The binder covers a mostly helical surface of a YpoC-like domain-containing protein from Planococcaceae, where exposed phenylalanines lie among charged and polar side chains. It is an 84-residue minibinder that meets this surface with helices 1 and 3.

Target sequence: MKTLQRSIEKERISPFFEAWAKLDEDIRVLHVNKNSSPAALMNEGIIVYKSLLEQCSSDEEKIEPLNNNERLVFVESNCSTFAAYRQLQELFNEMYKKVASKRAILNRLK

Starting binder: SNLPSKEQLEAFRATTIRQISMIFNAGTDKKALGEILDLVIEAQRKYQEAVANFSDADKEKYAIEIEEVKMELADVIAMLERQQ

The predicted pose of the binder on its target:
């Protein structure tokens, strides 16, 4: 039996955001310095993001940003662009806020 | 503008995110996508004017952020142009 409340506890969620924070920094540097393509690191970030979504779901409900499917298609289809990187960054930021809000609500209902 | 340069940069970033959301809502509507393209091109022009009015100190201090907003606007324009 899994509960959404347990799966979104801070210690279970923090590794995803920590992994993203490292990728975020490296992707930004590649874009600014006009080095090689950031696509490989973007694909890693997409995998982390999808794992975060799975972590934040249960049989009854899932936590997702608004327009998640369309935004993720945009990111995947344009993964070498700065605009896609910014969109993935926003998806992570929105997930952080939504998970924190849901955790607070669930803790209050105990 | 009378906003600090950092706030102006953040406002342009927020605008670009909203414009991408408008693209999702427009779907395959070519007229709507063309109108969004016009808005992003105008945002790019206003951005160039805003940066031209930054002090030399602010241009140096925010050089990375300035390049990032420039790249973001250019990427959105290029995408919309491919869809026209």
């Amino acid at each position: 039996m899994k509960t959404l409340q347990r799966s979104i506890e801070k210690e279970r969620i923090s590794p995803f955001f920590e992994a993203w924070a490292k990728l975020d920094e490296d992707i930004r540097v590649l874009h600014v310095n006009k080095n090689s393509s950031p696509a490989a690191l973007m694909n890693e970030g997409i995998i982390v993001y999808k794992s975060l979504l799975e972590q934040c779901s249960s049989d009854e409900e899932k936590i997702e940003p608004l327009n998640n499917n369309e935004r993720l298609v945009f990111v995947e289809s344009n993964c070498s662009t700065f605009a896609a990187y910014r969109q993935l960054q926003e998806l992570f930021n929105e997930m952080y806020k939504k998970v924190a809000s849901k955790r607070a609500i669930l803790n209050r209902l105990k | 503008s009378n906003l600090p340069s950092k706030e102006q940069l953040e406002a342009f970033r927020a605008t670009t995110i909203r414009q991408i959301s408008m693209i999702f809502n427009a779907g395959t509507d070519k007229k709507a996508l063309g109108e969004i393209l016009d808005l992003v091109i105008e945002a790019q022009r206003k951005y160039q004017e805003a940066v031209a009015n930054f002090s030399d100190a602010d241009k140096e201090k925010y050089a990375i952020e300035i390049e990032e907003v420039k790249m973001e606007l250019a990427d959105v324009i290029a995408m919309l142009e491919r869809q026209q």

All structures and binding changes here come from computation, and none has been measured.

## Mutant 1: positions 24 and 75

With tryptophan in place of Phe24 and leucine in place of Asp75, computed binding goes down sharply. In the starting binder, Phe24 on helix 1 rests against target Glu70, Arg71 and Phe74. Asp75 on helix 3 touches target Thr81 and hydrogen-bonds to the backbone of Phe82 and Ala83, which a leucine side chain cannot do. The mutant has no reliable binding mode, and either mutation could be responsible.

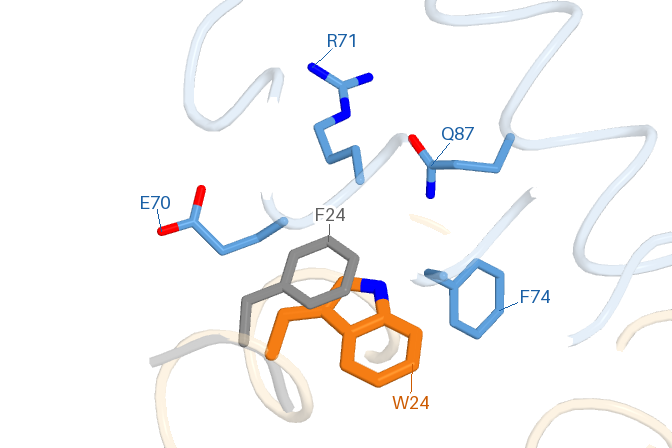
Tryptophan (orange) in place of Phe24 (gray), overlaid on the starting pose, with target Glu70, Arg71, Phe74 and Gln87 in blue. Each close-up shows one of several predicted models, with close polar atoms joined by dashes; the text goes by what most predictions agree on, which may be fewer bonds.

## Mutant 2: positions 64 and 72

Valine in place of Ile64, together with leucine in place of Glu72, is computed to be very unfavorable. On helix 3, Ile64 only grazes target Arg28 and Val32, while Glu72 lies against Phe82 and Ala83 and forms a salt bridge with Arg86. Glu72 has more to lose, but the mutant cannot be placed on the target with confidence.

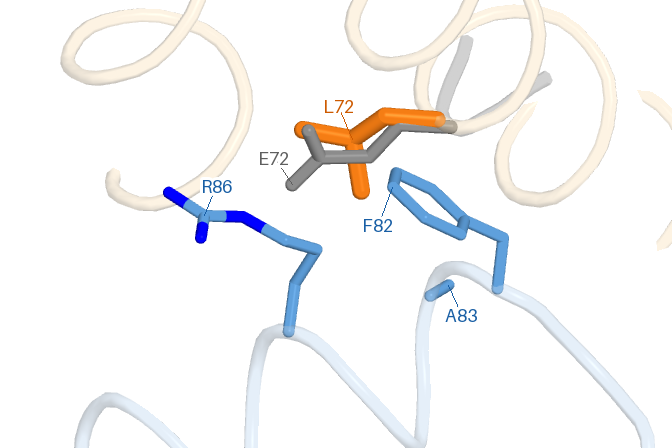
Leucine in place of Glu72, with target Phe82, Ala83 and Arg86.

## Mutant 3: positions 54 and 72

Pairing methionine in place of Phe54 with leucine in place of Glu72 ranks far lower than the start, again without a dependable pose. Binder Phe54 sits in a loop and has no lasting target contact. Suspicion falls on the shared Leu72, although it is never tested alone.

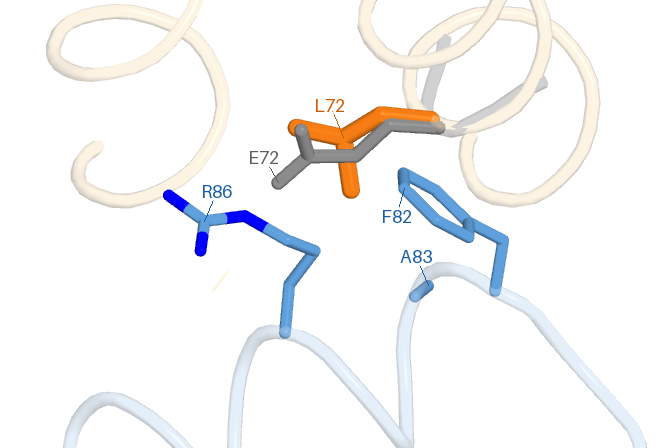
Leucine in place of Glu72, beside target Phe82, Ala83 and Arg86.

## Mutant 4: position 68

The predicted effect of methionine in place of Glu68 is strongly negative. This helix 3 glutamate leans on target Phe82 and forms a salt bridge with Arg28. Methionine offers length without charge, which may be why no convincing complex emerges.

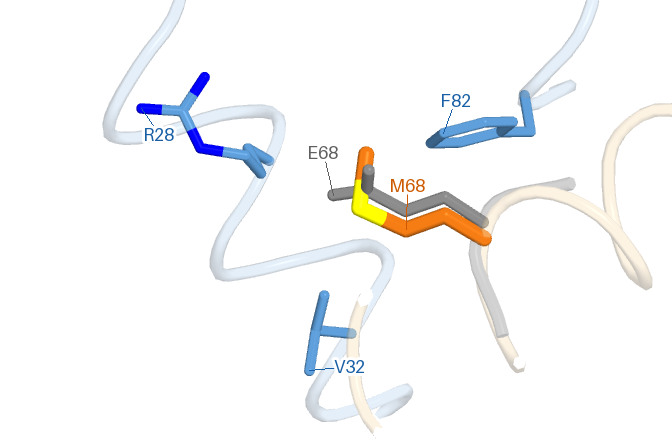
Methionine in place of Glu68, with target Arg28, Val32 and Phe82.

## Mutant 5: position 17

With methionine in place of Ile17, computed binding goes up substantially. The helix 1 isoleucine contacts target Glu90, whereas methionine reaches Arg86 as well. Its longer, flexible chain probably fits along the carbon stems of both. This becomes the working design.

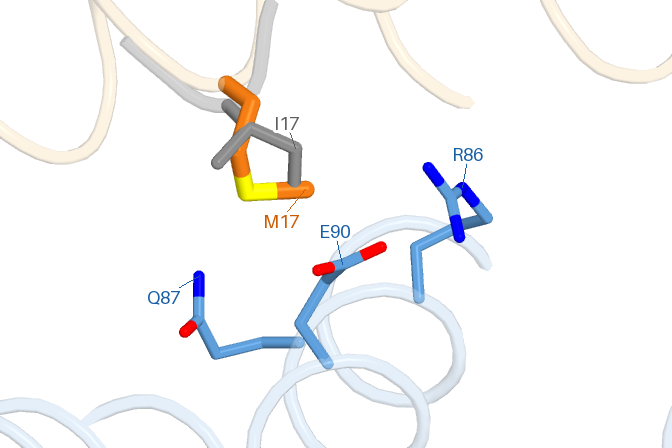
Methionine in place of Ile17, with target Arg86, Gln87 and Glu90.

## Mutant 6: position 71

The mutant with leucine in place of Met71 is expected to be a much weaker binder. From helix 3, methionine spans target His31 and Phe82. Leucine keeps only Phe82, suggesting that hydrophobicity needs to come with reach here.

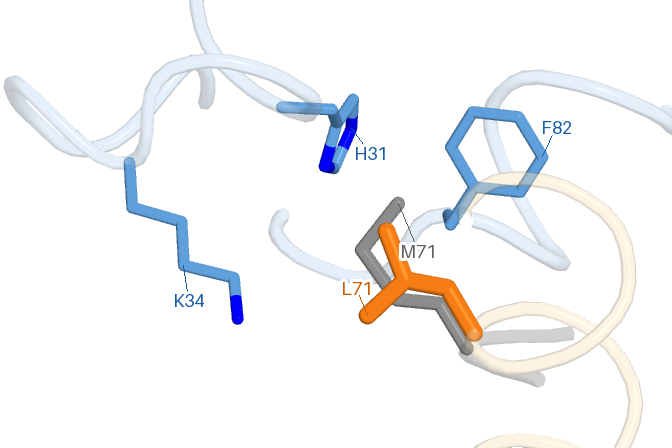
Leucine in place of Met71, with target His31, Lys34 and Phe82.

## Mutant 7: position 68

Methionine in place of Glu68, now alongside Met17, ranks far lower than the working design. Methionine lies against target Arg28 and Phe82, but the salt bridge to Arg28 is gone. Packing apparently cannot make up for the charge pair.

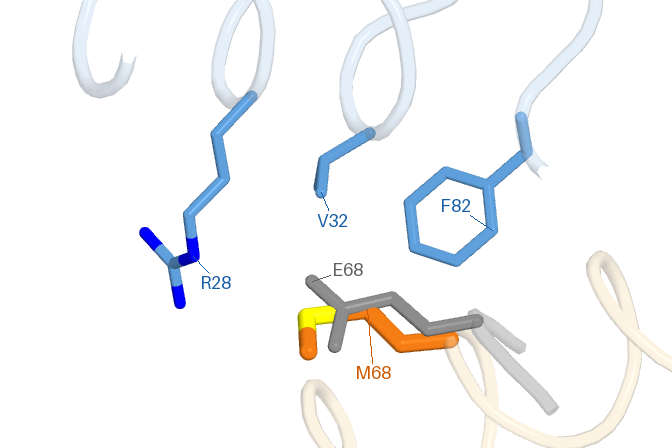
Methionine in place of Glu68, beside target Arg28, Val32 and Phe82.

## Mutant 8: position 24

Tyrosine in place of Phe24 is computed to be highly unfavorable. The ring keeps target Glu70 and Arg71 and gains Asn67, but leaves Phe74 and Gln87. Binder Met17 also loses target Arg86, and binder Glu72 loses Ala83. Accommodating the hydroxyl may pull the ring away from its aromatic partner.

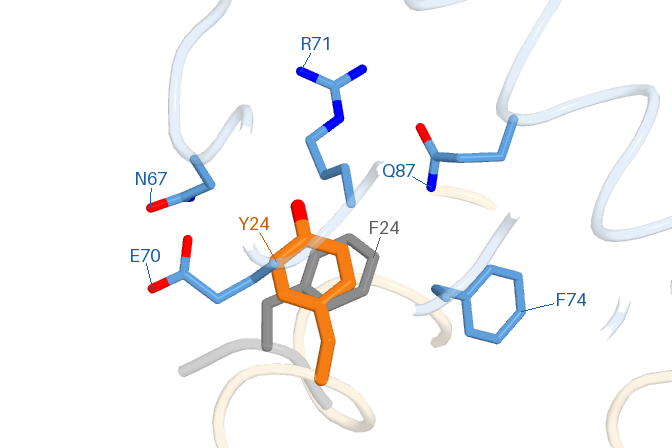
Tyrosine in place of Phe24, with target Asn67, Glu70, Arg71, Phe74 and Gln87.

## Mutant 9: position 76

With phenylalanine in place of Val76, computed binding goes down. The helix 3 valine just brushes target Ala83. Phenylalanine makes fuller contact there, but binder Met17 loses target Arg86, so the added bulk may disturb neighboring packing.

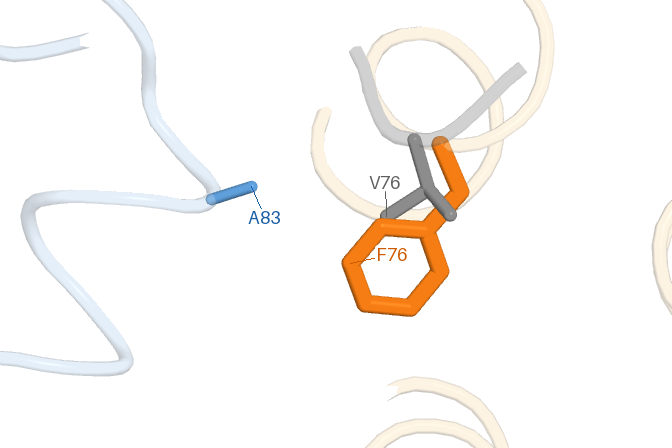
Phenylalanine in place of Val76, with target Ala83.

## Mutant 10: position 24

Aspartate in place of Phe24 has a large negative predicted effect. No trustworthy pose remains, probably because a short, charged side chain cannot replace the ring's packing against target Glu70, Arg71, Phe74 and Gln87.

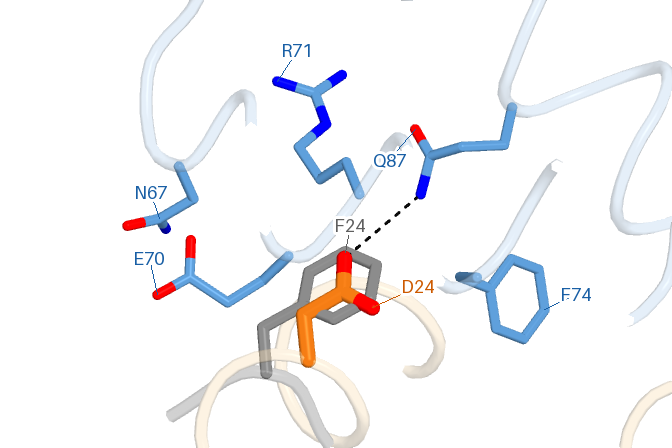
Aspartate in place of Phe24, with target Asn67, Glu70, Arg71, Phe74 and Gln87.

## Mutant 11: positions 13 and 79

With aspartate in place of Arg13 and tyrosine in place of Met79, the mutant is expected to be a much stronger binder. On helix 1, Arg13 holds a positive charge near target Arg86, and aspartate turns that likely repulsion into a salt bridge. On helix 3, Tyr79 meets target Phe74, as methionine does.

Elsewhere, target Asn67 gains packing from binder Phe24 and a hydrogen bond from Asn25, while binder Glu72 gives up Ala83 and Arg86, salt bridge included. The credit cannot be divided between the mutations, and both enter the working design.

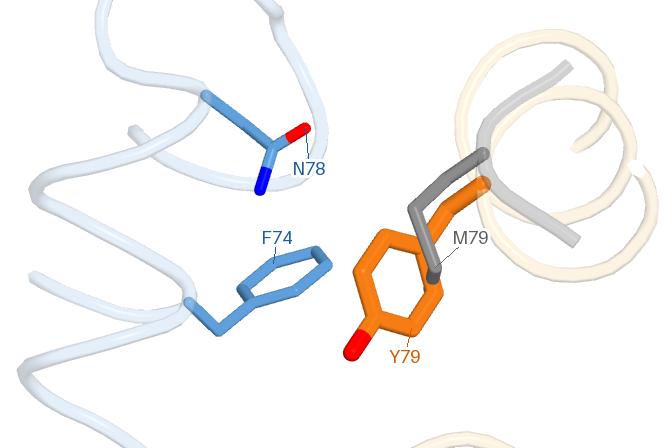
Tyrosine in place of Met79, with target Phe74 and Asn78.

## Mutant 12: position 68

Lysine in place of Glu68 sends computed binding down steeply. Lysine still touches target Phe82, but loses the salt bridge to Arg28 and presumably repels it. Binder Glu72 regains its bridge to target Arg86, which seems too little to compensate.

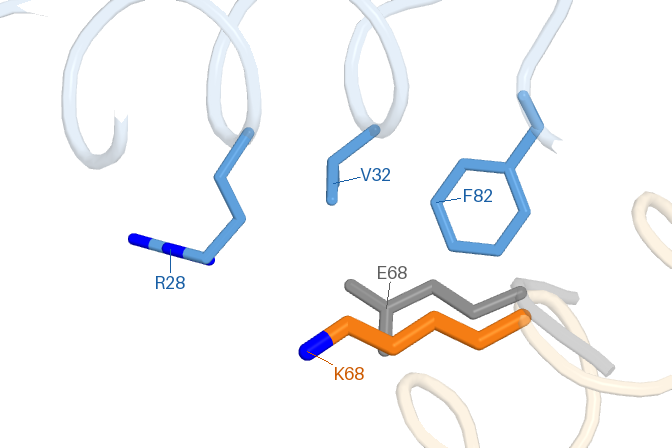
Lysine in place of Glu68, with target Arg28, Val32 and Phe82.

## Mutant 13: position 79

Asparagine in place of Tyr79 ranks far lower. Where tyrosine sits against target Phe74, the small amide scarcely reaches Phe74 or Asn78, and binder Phe24 and Asn25 lose target Asn67. The position appears to need a larger packing surface.

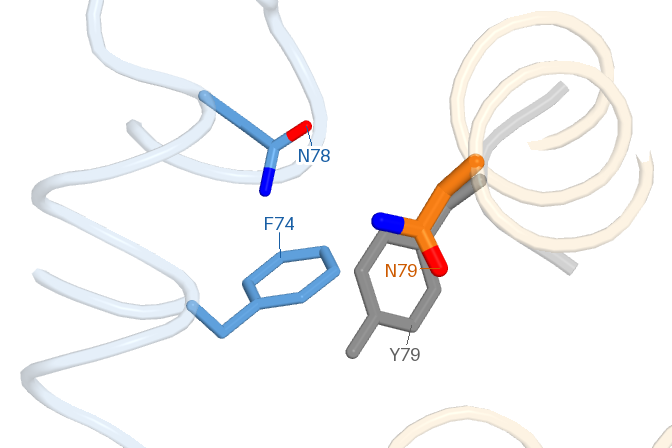
Asparagine in place of Tyr79, with target Phe74 and Asn78.

## Mutant 14: positions 6 and 79

For glutamate in place of Lys6 plus tryptophan in place of Tyr79, the predicted effect is negative. Position 6 on helix 1 has no persistent target contact either way, and tryptophan retains target Phe74. The contacts do not explain the drop or show which mutation causes it.

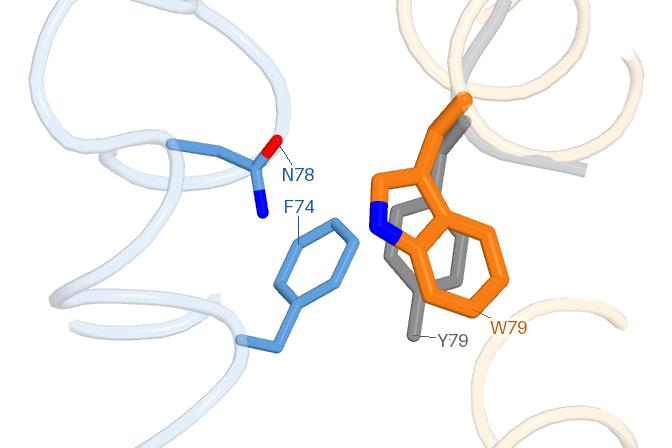
Tryptophan in place of Tyr79, with target Phe74 and Asn78.

## Mutant 15: position 24

Aspartate in place of Phe24, now with Asp13 and Tyr79 present, is computed to be very unfavorable. Of the ring's contacts with target Asn67, Glu70, Arg71, Phe74 and Gln87, aspartate keeps only the like-charged Glu70. The binder shifts and its Glu72 leaves target Phe82, consistent with the ring acting as an anchor.

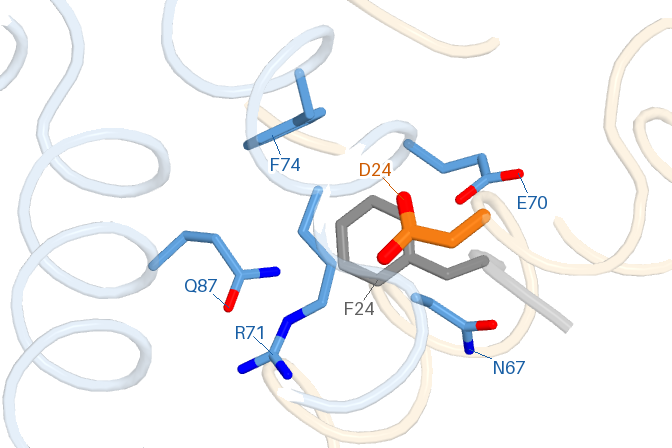
Aspartate in place of Phe24, beside target Asn67, Glu70, Arg71, Phe74 and Gln87.

## Mutant 16: position 20

With methionine in place of Ile20, computed binding goes up. In the working design, this helix 1 isoleucine only skims target Gln87. Methionine settles against Phe74, plausibly through its extra reach, and the mutation is kept.

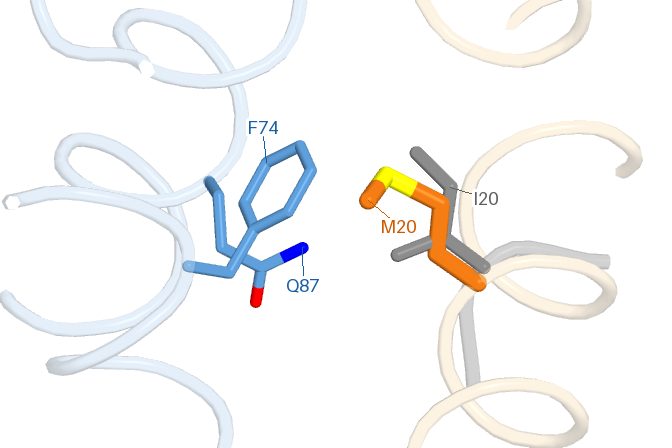
Methionine in place of Ile20, with target Phe74 and Gln87.

## What the predictions favor

Mutant 16 is the best design overall and ranks far higher than the start. It carries Asp13, Met17, Met20 and Tyr79, and its interface is predicted with confidence.

Final binder: SNLPSKEQLEAFDATTMRQMSMIFNAGTDKKALGEILDLVIEAQRKYQEAVANFSDADKEKYAIEIEEVKMELADVIAYLERQQ

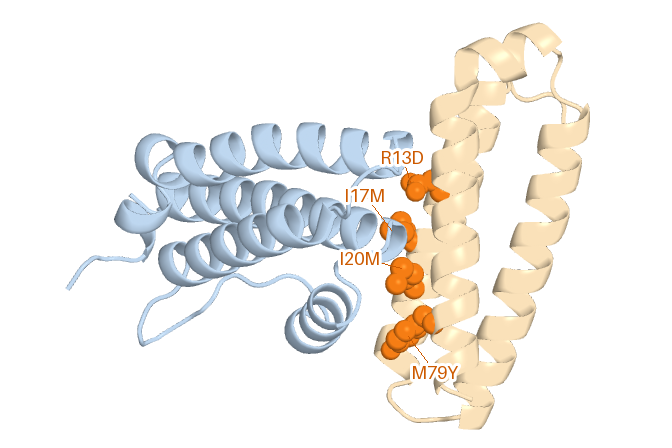
The whole final complex, with the target pale blue, the binder pale orange and side chains that differ from the start as orange spheres.

The predictions favor a binder that surrounds target Phe74 with phenylalanine at 24, methionine at 20 and a sizable side chain such as tyrosine at 79. Long, flexible methionines also suit position 17, against target Arg86 and Glu90, and position 71, across His31 and Phe82.

They also favor acids opposite the target's basic residues, most clearly binder Glu68 facing Arg28. The best design likewise pairs Asp13 with target Arg86 and Glu67 with Lys34, and keeps Asp75 bonded to the target backbone, though none of these is tested alone.

The binder changes to avoid are a neutral or positive residue at 68, tyrosine or aspartate at 24, leucine at 71 and probably at 72, a bulky ring at 76, and a small polar side chain at 79.